# Design review: a minibinder against a bacterial DUF1508 domain-containing protein

Target, a bacterial DUF1508 domain-containing protein: MFELYQSENNQKFYFNLKAKNGQIIMSSQGYADKSGAKNGIESCKKNSTDDSKFERKTAKNGKFHFNLKAGNGQIIGSSQMYASEAGMENGIESVKKNAGNAEVKDLTE

Starting binder: SEEAQEQAQVDVLLNHFDVALKKFRKDGDAEAVEDVLEMMLTADISIDVMKELNKNQKKRYIKTFPKDKDLIEKIFDDGLKDIEELEALQ

The predicted pose of the binder on its target:
Amino acid sequence: MFELYQSENNQKFYFNLKAKNGQIIMSSQGYADKSGAKNGIESCKKNSTDDSKFERKTAKNGKFHFNLKAGNGQIIGSSQMYASEAGMENGIESVKKNAGNAEVKDLTE
Amino acid sequence: SEEAQEQAQVDVLLNHFDVALKKFRKDGDAEAVEDVLEMMLTADISIDVMKELNKNQKKRYIKTFPKDKDLIEKIFDDGLKDIEELEALQ
């Protein structure tokens, strides 16, 4: 499920992709308006089935994370840190399985 | 770019701080806030960005929950101490 909300911290619009257990799999950048965030959700759905759109990162501290990228190279969303490469790959598979048909819950009412 | 990558990780943390804020509002869940601060220590961001996030979120939480000022100060001040300890190891 995608959740779209407006952050009280900076007034930007964000979306999260959540697993069935409610965990955040991937978080978006901040968008200036809701239409931008909605376009970002559609870009996520479009690109999430293409493994070449996932950028796999190893941080200096040895932990792992990933980005989902659009065709133009812009980061659509980013994961939290994983302790292992296998954990990161499971997170990527969860995006591939959940994003394309996920409902969008607009919390901005 | 390296700046865009760092901002992407900042946005991940901001989302987690937003979730923790809602849990704190609902249940007084200080552990949810402490968990985000711990998550931040391992994120792929610079020490300077960690300090800035700690400072800004501390101010935000105090403004949102003025009755809990002393607790919030302790949580975020402990978080800052952890960031400073991490900095000393580098």

All structures and outcomes here are computed predictions, not measurements, and real binding may differ.

1. Against the target, T42W is predicted to make for a better binder. In binder helix 2, T42 lies against target K63 and hydrogen-bonds through its backbone to target N61. The tryptophan instead rests on target A59 and K60, and the pose shifts. Binder Q5, A8 and Q9 lose contacts, while binder D11 gains a salt bridge to target K12 and a backbone hydrogen bond to target Y14. The benefit may owe as much to this repositioning as to the ring itself. This variant becomes the reference.

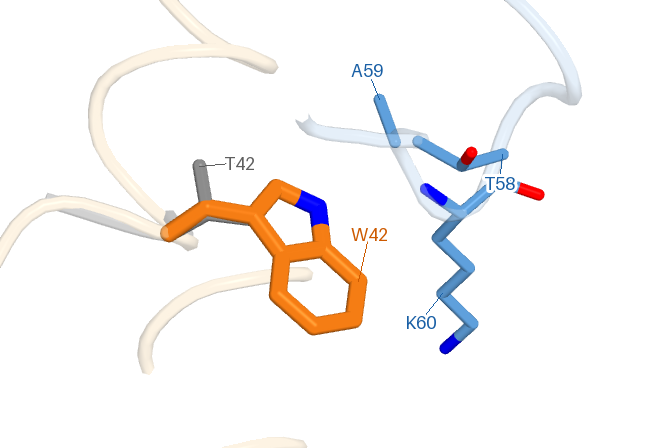
T42W near target T58, A59 and K60, with the old binder laid onto the new pose, the old side chain gray, the new one orange and target residues blue. Only one of the repeated predictions is pictured each time, with dashes for its possible hydrogen bonds; the text counts only contacts that most of the models share.

2. For L14K+H16N+D18A, predicted affinity falls far below the reference. In binder helix 1, H16 hydrogen-bonds to target S78 and Q80, D18 hydrogen-bonds to target Y5 and S7, and L14 only grazes the surface. The variant has no reliable pose. Alanine cannot replace the carboxylate's bonds and asparagine may not reach as far as histidine, but the edits cannot be judged separately. The reference stays.

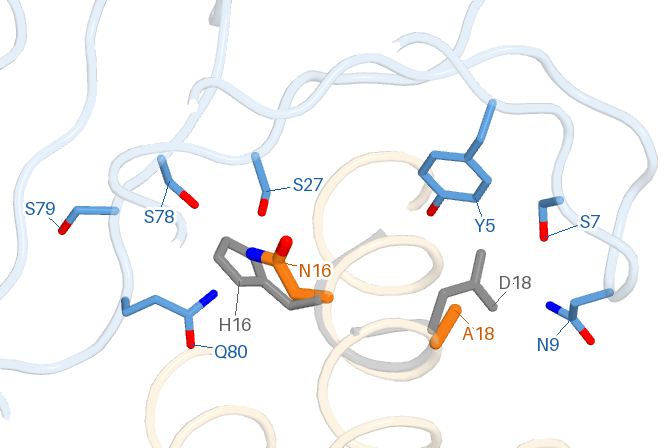
H16N and D18A laid onto the earlier pose, near target Y5, S7, S78 and Q80.

3. V12A is expected to make the design bind the target worse. Binder V12, in helix 1, fits against target Q29 and I75, which alanine hardly reaches. Binder W42 gains a backbone hydrogen bond to target K57, but this apparently does not make up for the lost nonpolar contact. Valine is retained.

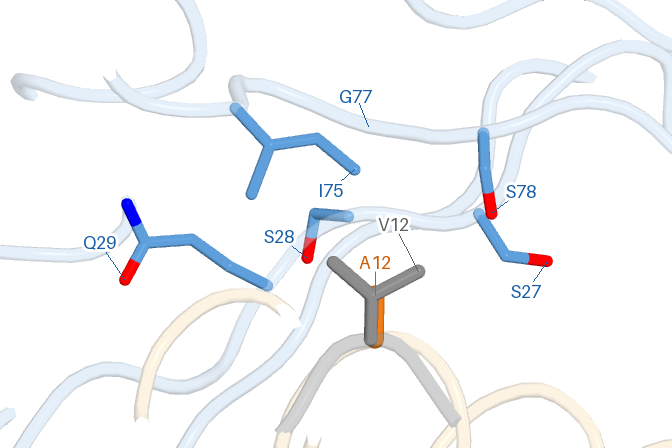
V12A beside target S28, Q29, I75 and S78.

4. Against the target, D11Q+N15T+M39H makes for a far worse predicted binder. Binder D11 pairs with target K12, and binder N15 hydrogen-bonds to target Y5 and N16 and the backbone of F15 and S28. Binder M39, in helix 2, makes only glancing contact. The variant cannot be placed with confidence. Neutralizing the aspartate and removing the asparagine's amide are both plausible causes, and none of the edits is kept.

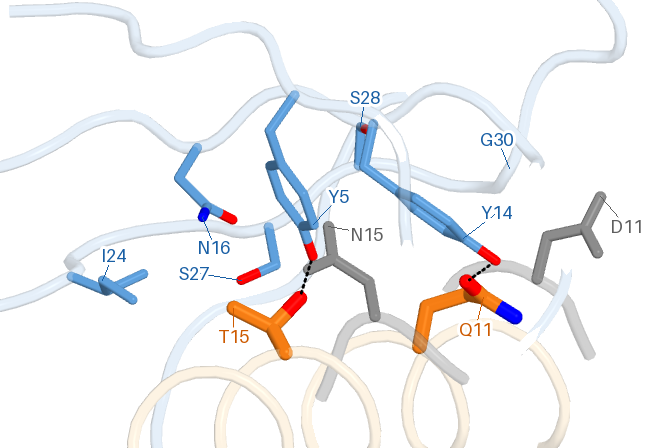
N15T and D11Q among target Y5, Y14, N16, S27 and S28.

5. With V19L+E38K+R60Q, computed affinity declines steeply from the reference. Binder E38, in helix 2, touches target A59, N61 and M81 and hydrogen-bonds to the backbone of target K60 and N61. Lysine, whose side chain cannot accept such bonds, keeps only a contact with N61. Binder L19 still meets target I24, while Q60 in binder helix 3 loosens the contact with target N9. The charge reversal is the likeliest cause, though it is not isolated. The reference stands.

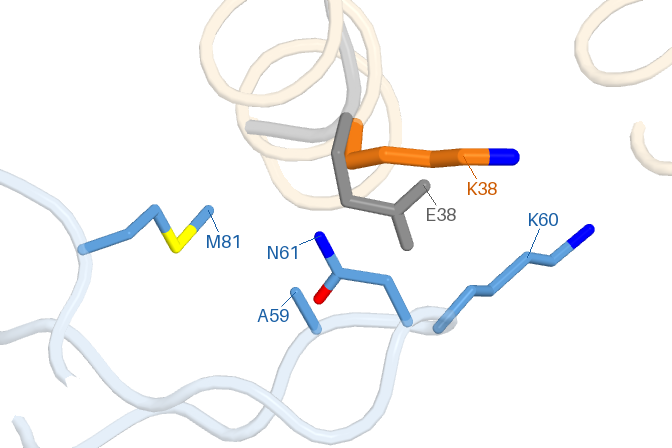
E38K beside target A59, K60, N61 and M81.

6. A8S+D11E+R60A makes the design bind worse, as modelled. Binder E11 preserves the salt bridge to target K12 and hydrogen-bonds to target Y14. However, binder S8 only brushes target Q29, where alanine sits closely, and binder A60 loses the arginine's contact with target N9, although binder D18 gains a hydrogen bond there. The cost may lie in the looser packing or in the longer acid. The edits are dropped.

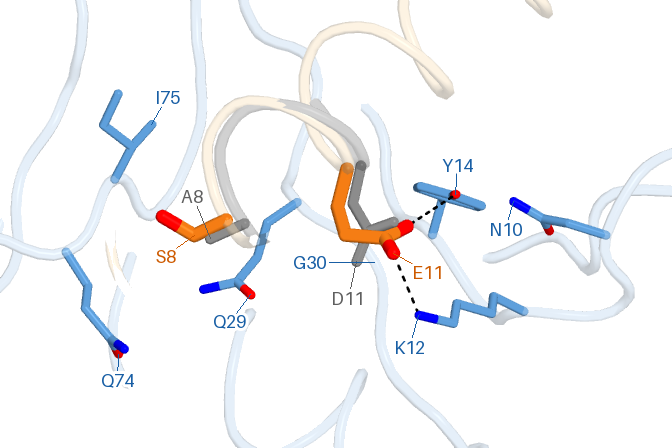
D11E and A8S near target K12, Y14, Q29 and I75.

7. Against the target, E31Q+D35V+W42K is expected to yield a worse binder. E31 and D35, a turn apart in binder helix 2, both form salt bridges with target K63. Binder Q31 has no lasting contact, and V35 retains only target M81. Binder K42 lies against target A59 and K60, as tryptophan does. Leaving K63 without these acidic partners probably contributes, alongside contacts lost in helix 1. The reference is unchanged.

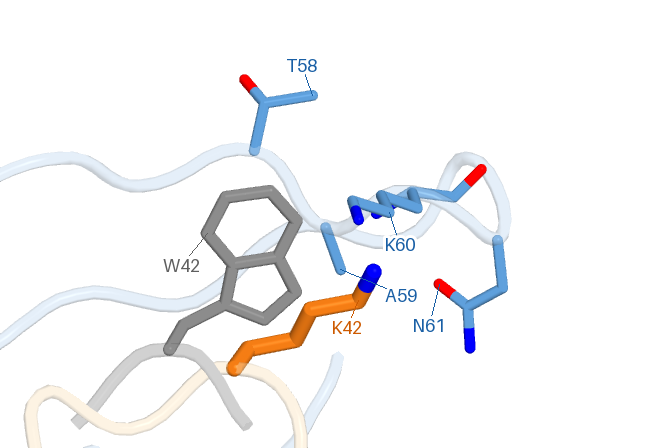
W42K beside target T58, A59, K60 and N61.

8. For V19H+K23T+D35W, predicted affinity declines from the reference. Binder W35 lies across target Q80 and M81 but gives up the salt bridge to target K63, and the bridge from binder E31 goes too. Binder H19 still meets target I24, while T23 loses only a faint contact with target Q80. Added bulk seems a poor substitute for charge pairing, although the other edits may share the cost. None is carried forward.

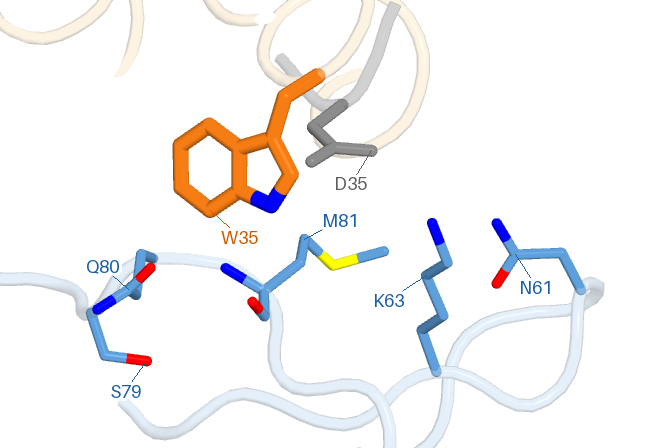
D35W near target K63, Q80 and M81.

9. V19I is predicted to leave binding about the same. Valine and isoleucine at this binder helix 1 position both rest against target I24, so the nonpolar contact appears to tolerate an extra methyl group without profiting from it. Binder N15 loses its contact with target S27, and binder H16 its bond to the backbone of target S78, at no evident net cost. The reference keeps valine.

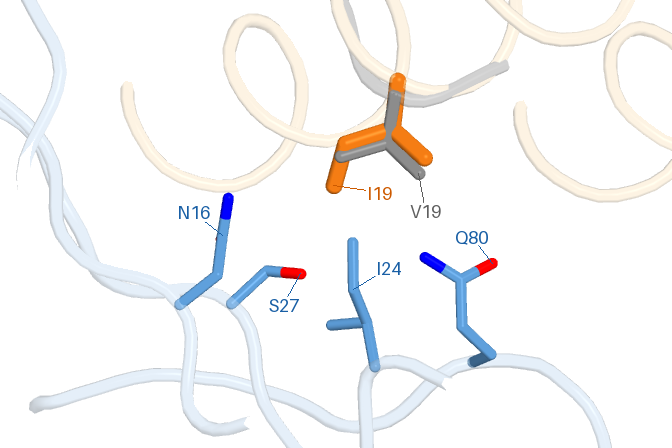
V19I beside target N16, I24, S27 and Q80.

10. Against the target, D11R+L14V+E38K makes for a far worse binder in the prediction. Binder D11R puts a positive charge where an acid pairs with target K12, and E38K removes the acceptor for the backbone of target K60 and N61. Binder L14 has little contact to lose. No dependable pose emerges, so repulsion from the target's lysines is only an inference. The reference stays.

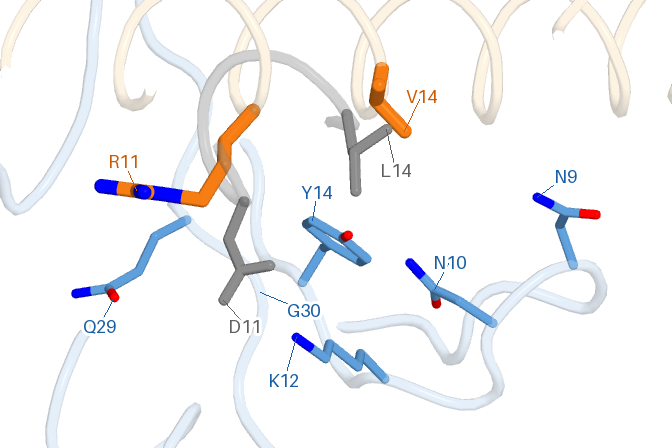
D11R and L14V near target N9, N10, K12 and Y14.

11. With Q5R+V19I+W42T, predicted affinity improves greatly over the reference. The restored binder T42 nestles against target K57 and A59, hydrogen-bonds to target H65 and bonds through its backbone to K57, all different partners from those it has in the starting design. D82 in binder helix 4 gains a salt bridge to target K60, while binder E38 loses its hold on target A59 and K60. Binder I19 keeps target I24, and R5 in helix 1 has no stable contact, where glutamine skims target N72. Since V19I alone changes little and T42W is favorable in the starting design, the gain seems to depend on the combination, and the contacts do not fully explain it. This variant becomes the reference.

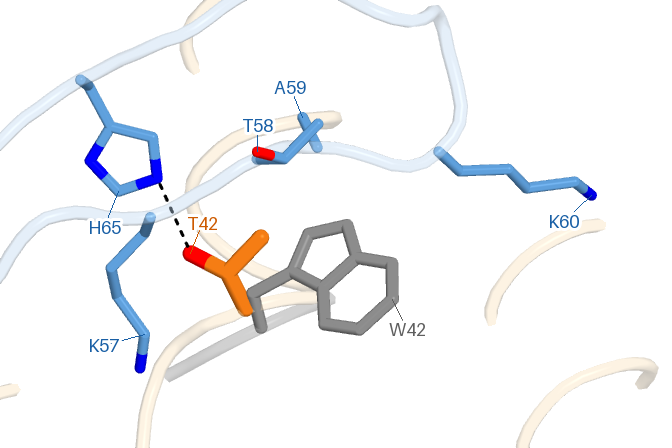
W42T among target K57, A59, K60 and H65.

12. D18G+D35E+M39T is expected to make the design bind far worse. Binder G18 loses the hydrogen bonds to target Y5 and S7, and glycine may also destabilize helix 1. Binder M39 sits against target H65 and M81 in the new reference, and the shorter threonine scarcely reaches them. Binder E35 keeps the salt bridge to target K63, which points suspicion toward the other two edits. All are discarded.

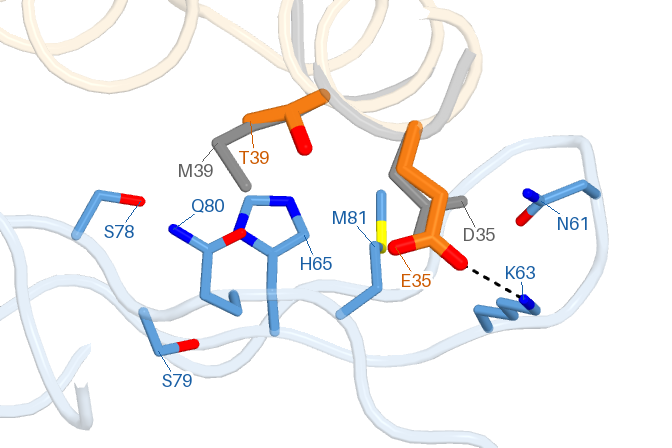
D35E and M39T near target K63, H65, S78 and M81.

13. Against the target, Q9I+D35F+T42V is modelled as a far worse binder. Valine resembles threonine in shape but lacks its hydroxyl, and binder V42 keeps target A59 while losing K57 and H65. Binder F35 cannot form a salt bridge with target K63, which also parts from binder E31 and pairs with E38 instead. In binder helix 1, I9 loses the glutamine's contact with target I75. Each edit removes something, so none can be singled out. The reference holds.

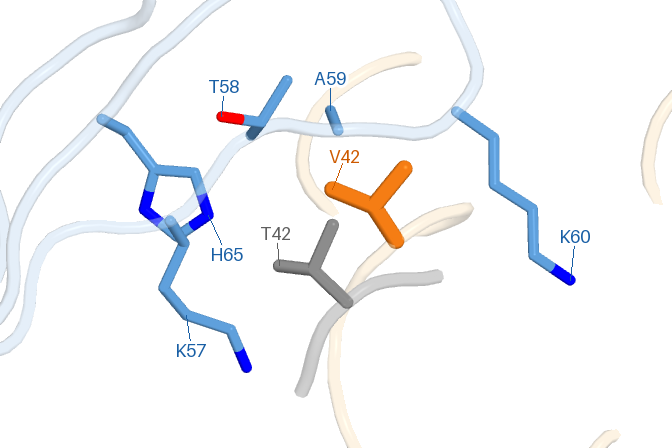
T42V beside target K57, A59 and H65.

14. For V12Q, computed affinity drops far below the reference. Binder Q12 keeps target Q29 and I75 and even adds a hydrogen bond to target S78. Elsewhere, binder Q9, H16 and T42 lose their packing against target I75, S27 and K57, respectively. The longer, polar side chain may disturb the seating of the binder and be costly to remove from water. Together with V12A, this suggests a site suited to valine's size and nonpolar character, and valine stays.

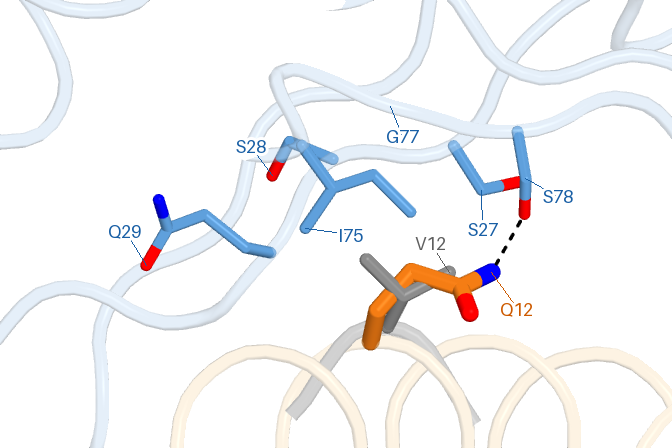
V12Q among target S27, Q29, I75 and S78.

15. D35Y+E38H+T42K is predicted to make the design bind far worse. The edits run along one face of binder helix 2, replacing the salt bridge partner of target K63, the acceptor for the backbone of target N61 and the hydrogen-bond partner of target H65. The variant finds no trustworthy pose. Removing acids and adding lysine beside a lysine-rich patch is a plausible reason. The edits are not kept.

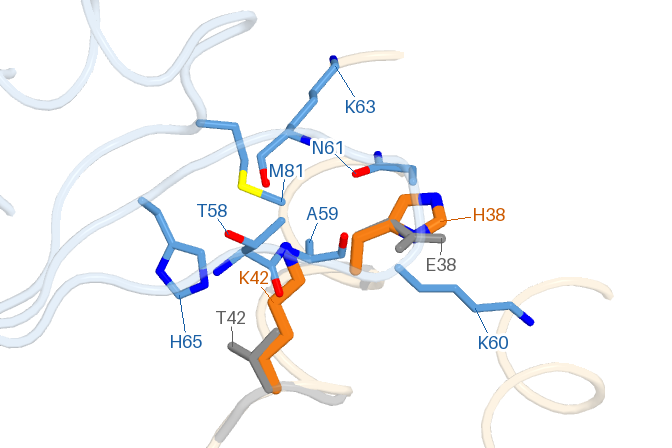
T42K and E38H laid onto the earlier pose, near target A59, K60, N61 and H65.

16. Against the target, N15Q+D35Y+M39H is expected to give a far worse binder. Binder N15Q keeps the amide but lengthens its reach, which could spoil the bonds to target Y5, N16 and S28. Binder D35Y removes a charge facing target K63, and M39H puts a polar ring where a flexible nonpolar chain meets target H65 and M81. The pose is too uncertain to confirm any of these readings. The reference remains.

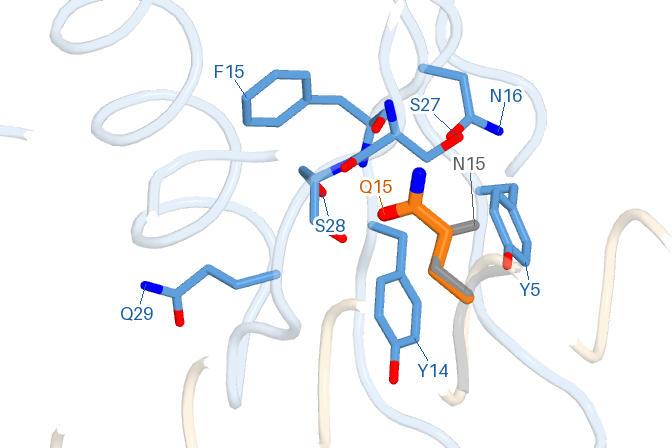
N15Q laid onto the earlier pose, among target Y5, Y14, N16 and S28.

17. With L14R, predicted affinity declines from the reference. Binder L14 only skims target N9, N10 and Y14, and arginine is similarly loose against N10 and Y14. Binder D11 gains a contact with target Y14, and binder Q57 a hydrogen bond to target N9, so the contacts do not explain the decline. Leucine is retained.

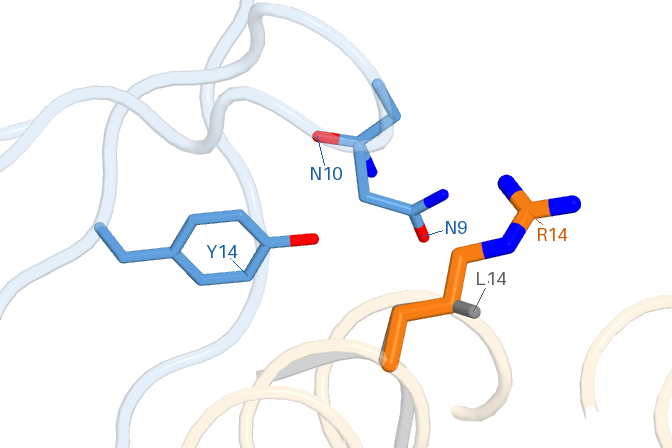
L14R beside target N9, N10 and Y14.

The best design overall is variant 11, which differs from the start by Q5R+V19I. It has a confidently modelled interface and is predicted to bind far better than the starting binder.

Final binder: SEEAREQAQVDVLLNHFDIALKKFRKDGDAEAVEDVLEMMLTADISIDVMKELNKNQKKRYIKTFPKDKDLIEKIFDDGLKDIEELEALQ

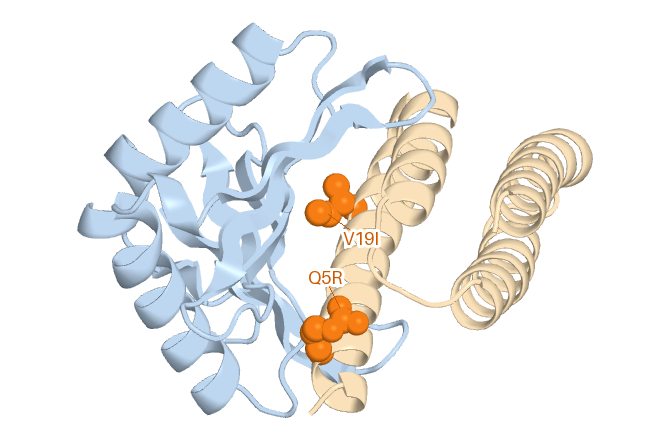
The whole final complex, with the target pale blue, the binder pale orange and the side chains that differ from the start as orange spheres.

On binder helix 1, the predictions favor short polar side chains around a compact nonpolar contact. They favor an acid at position 11 for target K12, asparagine at 15 for target Y5, N16 and the S28 backbone, histidine at 16 for target S78, and aspartate at 18 for target Y5 and S7. These preferences rest on contacts and combined edits. Single edits give firmer support to valine at 12, against target Q29 and I75, and show that either valine or isoleucine at 19 suits target I24.

On binder helix 2, the predictions favor acids at 31 and 35 for target K63, glutamate at 38 for the backbone of target N61, and methionine at 39 against target H65 and M81. Position 42 depends on context: tryptophan helps the starting design, while threonine engages target K57 and H65 in the final one. Binder D82 and E85 in helix 4 add salt bridges to target K60, and binder R60 in helix 3 rests against target N9. Binder R5 belongs to the best combination, though it has no clear role at the interface.

The predictions disfavor alanine or glutamine at binder position 12 and arginine at 14. They also disfavor combinations that strip the hydrogen-bonding groups from helix 1, or that replace the acids facing the target's lysines with neutral, aromatic or basic residues.